# Shaping a minibinder for glutathione-specific gamma-glutamylcyclotransferase

The target is glutathione-specific gamma-glutamylcyclotransferase.

Target sequence: MTELWVFGYGSLMWRPGFPHDMQTPGLLRGAHRALCVYSVVHRGTHEQPGLVLGLDRGGACRGVAFRVSKGAEEATVAYLRDREQVTEVYREAYRPVRLLDGSGRTVRALTFLANPSHAQYAGRLSLDEQLRIVRTCCGEAGDNVEYVLNTVRHLEEEGVHDVGLAHLATHLRRNA

Starting binder sequence: MSEEEAREFLLNIAMAKIKKFGKKNPELTFEELKKIAKKTLEKNGIEDIPDLSALMKQKMEDLEDI

In silico complex, binder last:
């Protein structure tokens, strides 16, 4: 199997869950991180869905590129499919990712994009719509507010400043 | 890859499969799903998990996004 790279934009950045021998910041163009996916079990319910991250079309995304350890490639693809394709709200894709390690390299990396045709795709929500949903929704994993605030904290610990999420977090903290 | 890393990866693989199975079978209680999880882990040589319930909750909560 040829060399396998994986691009994480959310929890994979700090909890990849697969063996890797390289990890470096990366830039993916043509999609951006957003609260564009409804959560109907862990951060919301079917009656009052919450919001979780997805890669939505347009813009760019700073995340982490992982090179999967040799010999673990097939198992890692299967793991990620099981991890992410439960409802098929995400679509598997290989995308160019520029490595931000000074090498000037671009690699093809496996990632999962939000599927705009899926019922769980929330689309482009306004700040007010995001605040309303995130403040009120709770699922089996806890409050949607906690998910968003923890996500922003982890992104900043990874050296990523996500303007949209940081702006949302500022409003969430004022009402906490 | 160290033996510890390999066991952790096998655990993560099993938990992802269990999450998927539970989502596809929402009528199953947590205890029923836990029995299936225990069998899956034993099949992969992972035994004697001290608090399987806590592990399942943690791992399944961590798998909401990429």
């Amino acid at each position: 199997m040829t060399e396998l790279w994986v691009f994480g934009y959310g929890s994979l950045m700090w909890r990849p869950g697969f063996p890797h021998d390289m990890q470096t910041p990366g830039l993916l163009r043509g999609a951006h991180r957003a609260l564009c996916v409804y959560s109907v079990v862990h951060r919301g319910t079917h009656e009052q869905p919450g919001l979780v991250l997805g890669l939505d079309r347009g813009g760019a995304c700073r995340g982490v590129a992982f090179r999967v350890s040799k010999g673990a490639e097939e198992a890692t693809v299967a793991y990620l499919r099981d991890r992410e394709q439960v409802t098929e709200v995400y679509r598997e894709a290989y995308r160019p990712v520029r490595l931000l390690d000074g090498s000037g390299r671009t690699v093809r990396a496996l990632t999962f994009l939000a599927n705009p045709s899926h019922a769980q795709y929330a689309g482009r929500l306004s700040l007010d719509e995001q605040l309303r949903i995130v403040r009120t929704c709770c699922g089996e994993a806890g409050d949607n507010v906690e998910y968003v605030l923890n996500t922003v904290r982890h992104l900043e610990e990874e050296g990523v400043h996500d303007v949209g999420l940081a702006h949302l977090a500022t409003h969430l903290r004022r009402n906490a | 890859m160290s033996e510890e890393e390999a066991r952790e990866f096998l655990l993560n693989i099993a938990m992802a499969k269990i999450k998927k199975f539970g989502k596809k079978n929402p009528e199953l209680t947590f205890e029923e799903l836990k029995k299936i999880a225990k069998k899956t882990l034993e099949k992969n040589g992972i035994e004697d998990i001290p608090d399987l319930s806590a592990l399942m909750k943690q791992k399944m909560e961590d798998l909401e996004d990429i």

Every structure and binding effect described here is a computed prediction, not a measurement.

## The first helix and the end of the third

Round 1 makes the swaps F9V and E61T in the starting binder, our first reference. The predicted verdict on binding: much worsened. In the reference, binder F9 on helix 1 nestles among target F18, P19, A75, T76 and Y79, while binder E61 on helix 3 touches target A141. The variant cannot be placed reliably on the target. Valine may be too small to cover that largely hydrophobic patch, but the paired swaps cannot be judged separately.

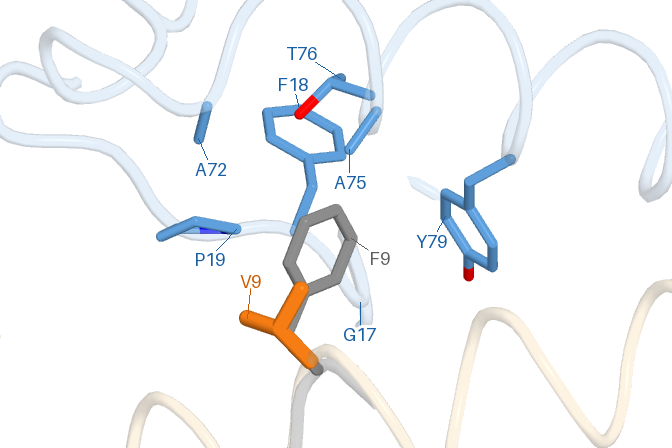
F9V, laid onto the earlier pose, is shown by target F18, P19 and Y79, with the old side chain gray, the new one orange and target residues blue. Each close-up shows one of several predicted models, with close polar atoms joined by dashes; the text counts only contacts that most of the models share.

Round 2 tries L63A. Predicted affinity stands about level with that of the reference. Binder L63 lies against target R83, and alanine keeps that contact, although the backbone of binder D65 loses its hydrogen bond to R83. Leucine's extra bulk seems to add little. The reference stays.

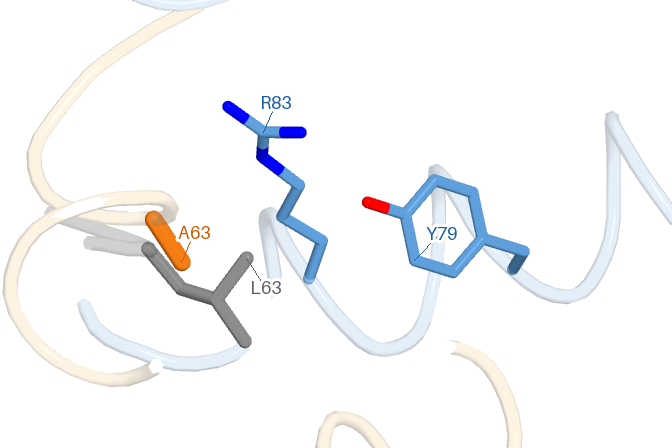
L63A is shown beside target Y79 and R83.

Round 3 combines A16W and L63D. Modelling suggests poorer binding to the target. Binder A16 meets target Y79, D82 and R83, whereas tryptophan no longer meets D82. Binder D63 leaves target R83 for a salt bridge with R43, a backbone hydrogen bond to R15 and contact with Y147. Elsewhere, binder N12 stops resting on target G17 and Y79. An attractive new charge pair evidently does not guarantee a net gain.

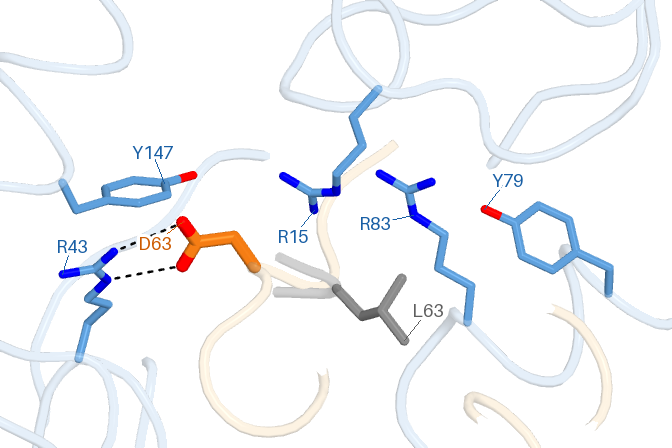
L63D is shown among target R15, R43, R83 and Y147.

Round 4 pairs F9Y with A16M. The computed verdict is far weaker binding. No trustworthy pose emerges, so there are no new contacts to read. Tyrosine adds a hydroxyl to the ring that lay by target F18 and P19, and methionine needs more room than alanine beside target Y79. Either could disturb the seating of helix 1.

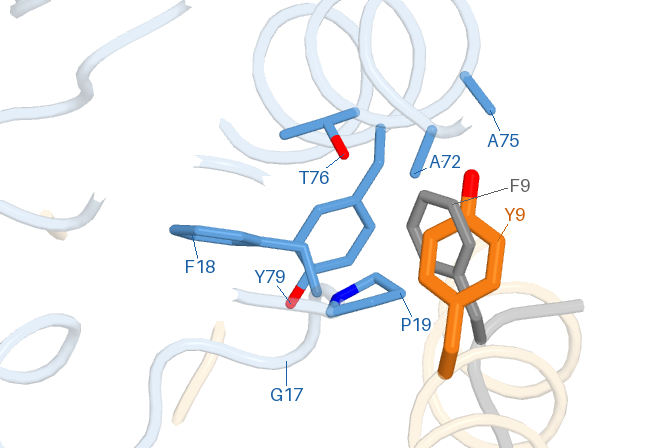
F9Y is shown with target F18, P19, T76 and Y79.

Round 5 tests K19L. Predicted affinity rises above that of the reference. Binder K19 leans on target H42; leucine has no lasting contact with the target, and binder M60 now meets H42. Leucine favors helices, and removing a positive charge near the histidine may also help, though the contacts establish neither explanation. The K19L variant becomes the reference.

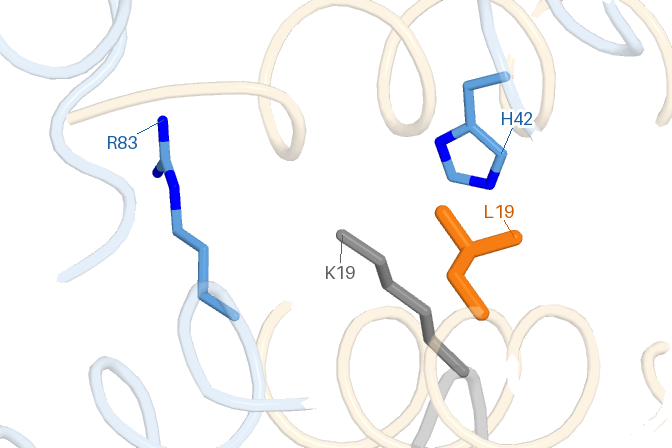
K19L is shown near target H42 and R83.

## The C-terminal tail, the helix faces and the outer loops

Round 6 introduces A16K and I66V. The calculation suggests much poorer binding. Binder I66, the last residue, sits against target Y9, L12, E84 and F112, and its backbone hydrogen-bonds to those of Y9, G10 and L12. Valine keeps much of the packing but, of those bonds, only the one to L12. Binder K16 bonds to the backbone of target D82, while binder K20 loses its packing against target D82 and V86. Both regions change, so either swap could be responsible.

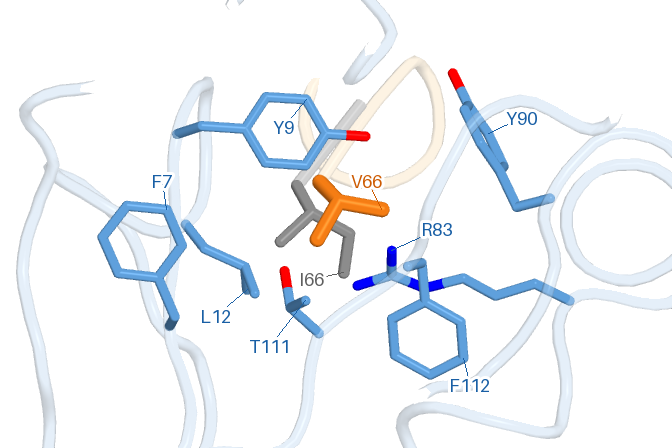
I66V is shown among target Y9, L12, Y90 and F112.

Round 7 brings F9I and A16R. The predicted binding verdict: greatly worsened. The variant has no dependable placement on the target. Plausibly, isoleucine cannot replace the flat ring against target P19 and Y79, or arginine crowds the spot that alanine occupied beside target D82.

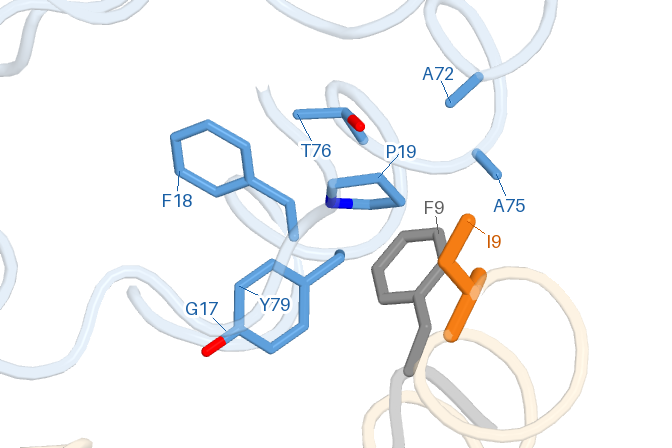
F9I is shown with target F18, P19, A75 and Y79.

Round 8 makes the single swap E47T. Computed affinity stands roughly level with that of the reference. Position 47 lies in a binder loop, where neither side chain keeps hold of the target, so little change is reasonable. The swap is not adopted in this round.

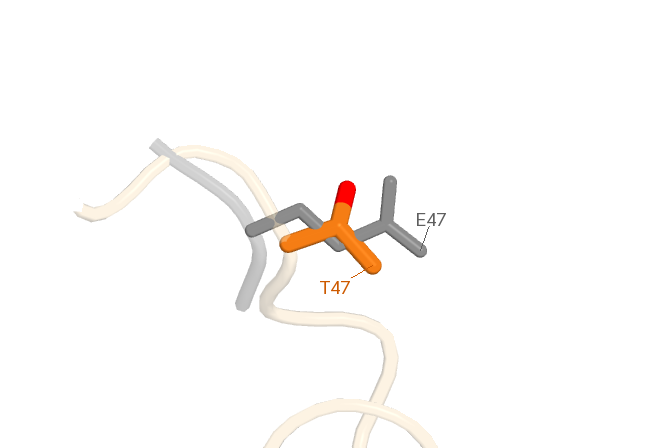
E47T is shown with no target residue close enough to draw.

Round 9 joins F30L to Q58F. Modelling points to poorer binding. Binder F30 on helix 2 only grazes target E140, and leucine loses even that. Binder Q58 on helix 3 rests against target R15, which phenylalanine scarcely reaches. The backbone hydrogen bond from binder D62 to target S11 also disappears. Several small losses may be adding up.

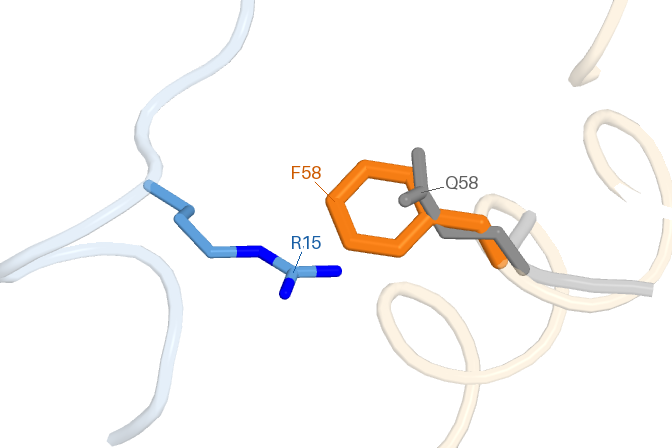
Q58F is shown beside target R15, with the old binder laid onto the new pose.

Round 10 tries I66R. The computed verdict on binding: about steady. Arginine preserves the backbone bonds to target Y9, G10 and L12, along with isoleucine's packing partners. It adds hydrogen bonds to the backbones of target L80 and R83, but brings its positive charge close to that of R83. These effects may cancel. The reference keeps I66.

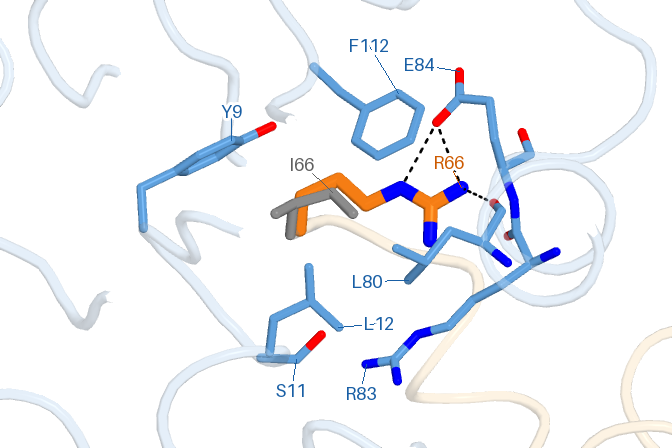
I66R is shown among target Y9, L12, L80, R83 and F112.

Round 11 combines T29S and M60I. Predicted affinity remains near that of the reference. Binder loop position 29 has no stable target contact with either side chain. Binder I60 still touches target H42, but lacks methionine's backbone bond to it and its contact with target E140. A new salt bridge between binder E61 and target R15 may compensate. Neither swap is kept.

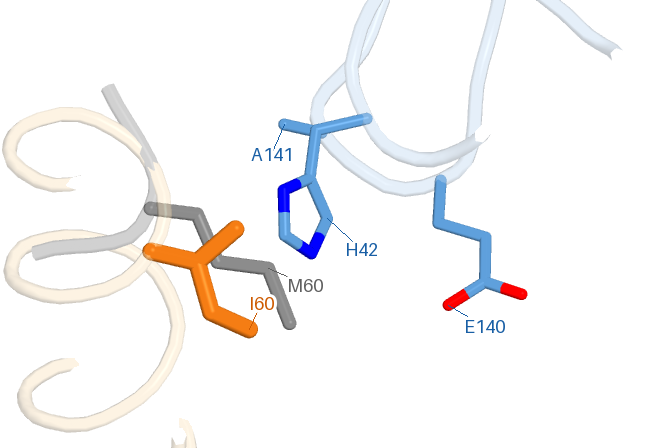
M60I is shown with target H42, E140 and A141.

## Around target Y79, D82, R83 and R43

Round 12 applies E47T and L63A together. The calculation suggests better binding to the target. Binder T47 still makes no steady contact, and A63 only brushes target R83 and E84, where leucine lay against R83. Meanwhile, binder A16 gains contact with R83, and the backbone of binder I66 gains a hydrogen bond to target Y9. A smaller residue at 63 may let its neighbors settle. However, each swap was neutral alone, L63A before K19L was present, and the contacts do not fully explain the difference. Both enter the reference.

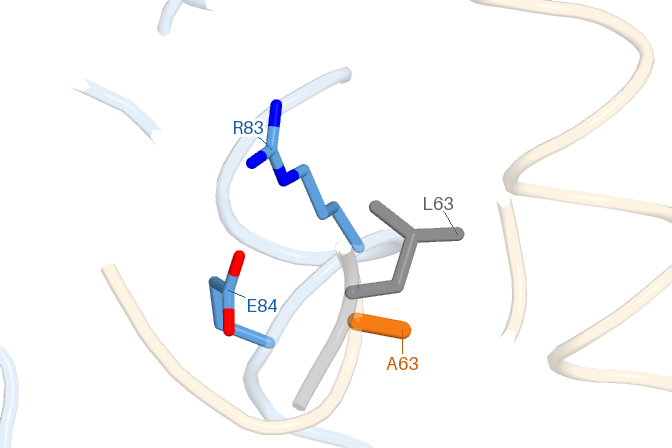
L63A is shown beside target R83 and E84.

Round 13 pairs F9I with A63V. The predicted verdict is much weaker binding. Binder I9 retains target F18, P19, A75 and Y79 but loses T76, while V63 makes only glancing contact with target H42, R83 and E84. Binder K20 also loses its packing against target D82. Both new side chains branch close to the backbone, which helices tend to disfavor, and this round cannot divide the cost between them.

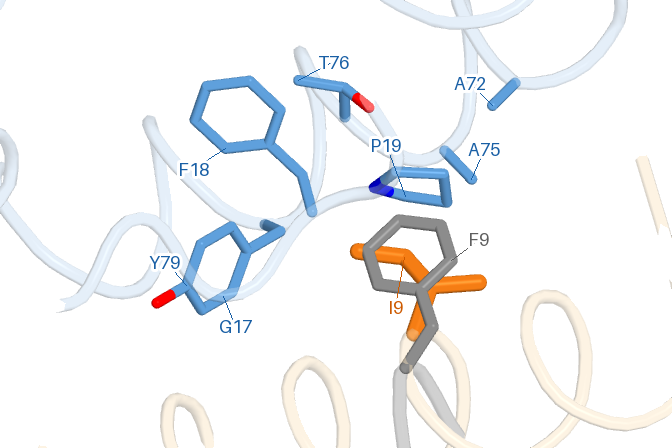
F9I is shown with target P19, A75, T76 and Y79.

Round 14 tests F9R alone. Modelled affinity falls far below that of the reference. Of the target patch that phenylalanine covers, arginine touches only P19. Here the effect of binder position 9 is isolated: a flexible, charged side chain appears to be a poor substitute for a nonpolar ring. The losses with valine, isoleucine and tyrosine, though each came with another swap, fit a patch that is selective about shape as well as polarity.

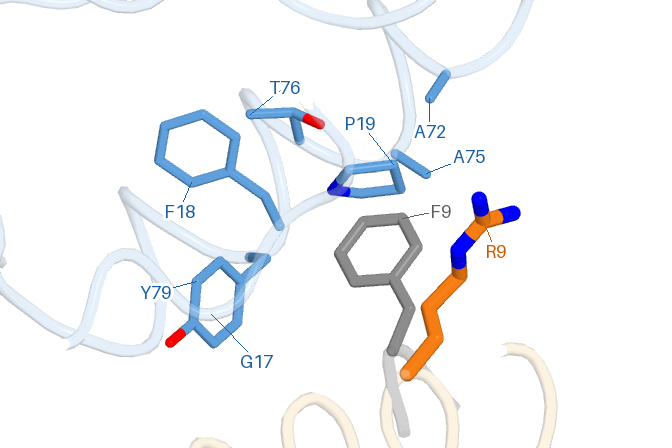
F9R is shown with target F18, P19, A75 and Y79.

Round 15 introduces A14L and K20R. Modelling suggests better binding. Binder position 14 has no persistent target contact before or after. Binder R20 keeps lysine's salt bridge to target D82 while giving up V86. New salt bridges link binder K17 to target D82, and binder A63 and E64 gain packing against target R83 and R43, respectively. Fuller charge pairing around D82 is a plausible cause, but leucine could also act within the binder's own fold. Both swaps enter the reference.

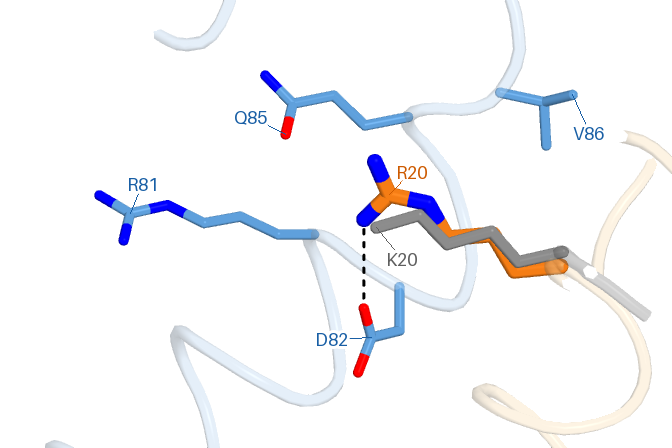
K20R is shown near target R81, D82, Q85 and V86.

Round 16 combines A16T and E64A. The predicted binding verdict: worsened. Binder T16 keeps alanine's partners, target Y79, D82 and R83. Binder A64 loses glutamate's salt bridge with target R43 and its contact with H42, although it picks up V52 and a backbone hydrogen bond to Y90. Binder I66 also slips away from target E84 and Y90. The lost charge pair is a likely contributor, but a cost from threonine cannot be excluded. The reference stays.

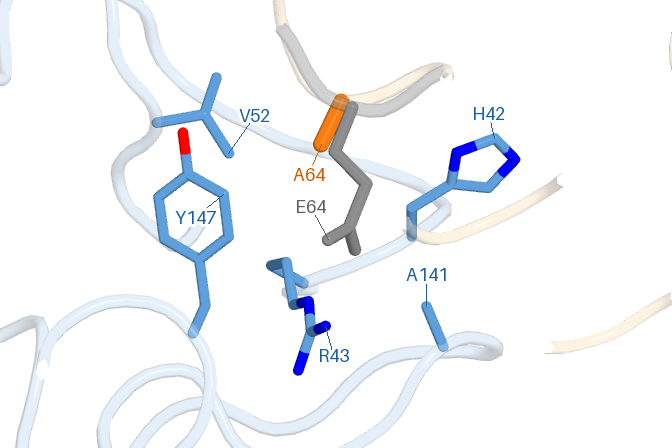
E64A is shown among target H42, R43, V52 and Y147.

## The whole interface

The best design is the reference from round 15. It carries A14L, K19L, K20R, E47T and L63A, and is predicted to bind far better than the start.

Final binder sequence: MSEEEAREFLLNILMAKILRFGKKNPELTFEELKKIAKKTLEKNGITDIPDLSALMKQKMEDAEDI

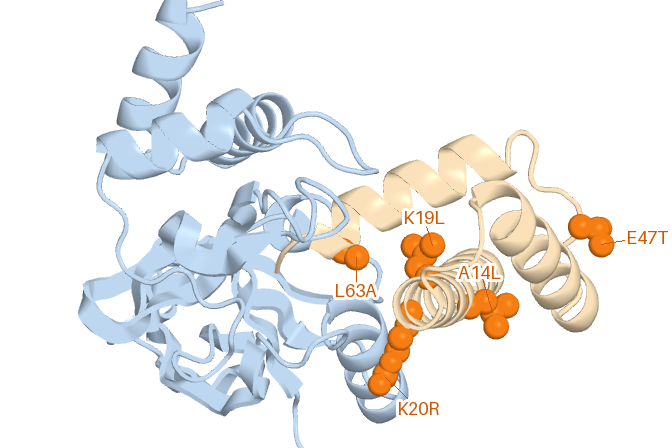
The final complex is shown with the target pale blue, the binder pale orange and the side chains that differ from the start as orange spheres.

On binder helix 1, the predictions favor phenylalanine at 9, covering the target patch around F18, P19 and Y79. They favor alanine at 16: every larger residue tried there belongs to a poorer variant, though always alongside another swap. Positive side chains at 17 and 20 complement target D82. Leucine is preferred to lysine at 19 despite making no steady contact, while leucine at 14 is supported only in company with R20.

At the binder's C-terminal end, the favored design has a small residue at 63, adopted together with T47. Its acidic D62 and E64 pair with target R15 and R43, and its D65 hydrogen-bonds to target S11 and Y147, although positions 62 and 65 are never varied. Binder position 66 accepts isoleucine or arginine, both of which lie against target Y9, L12 and F112 while the backbone bonds to the target.

The predictions argue most firmly against replacing binder F9. More tentatively, they argue against enlarging A16, removing the charge of E64, or loosening the tail's backbone hydrogen bonds.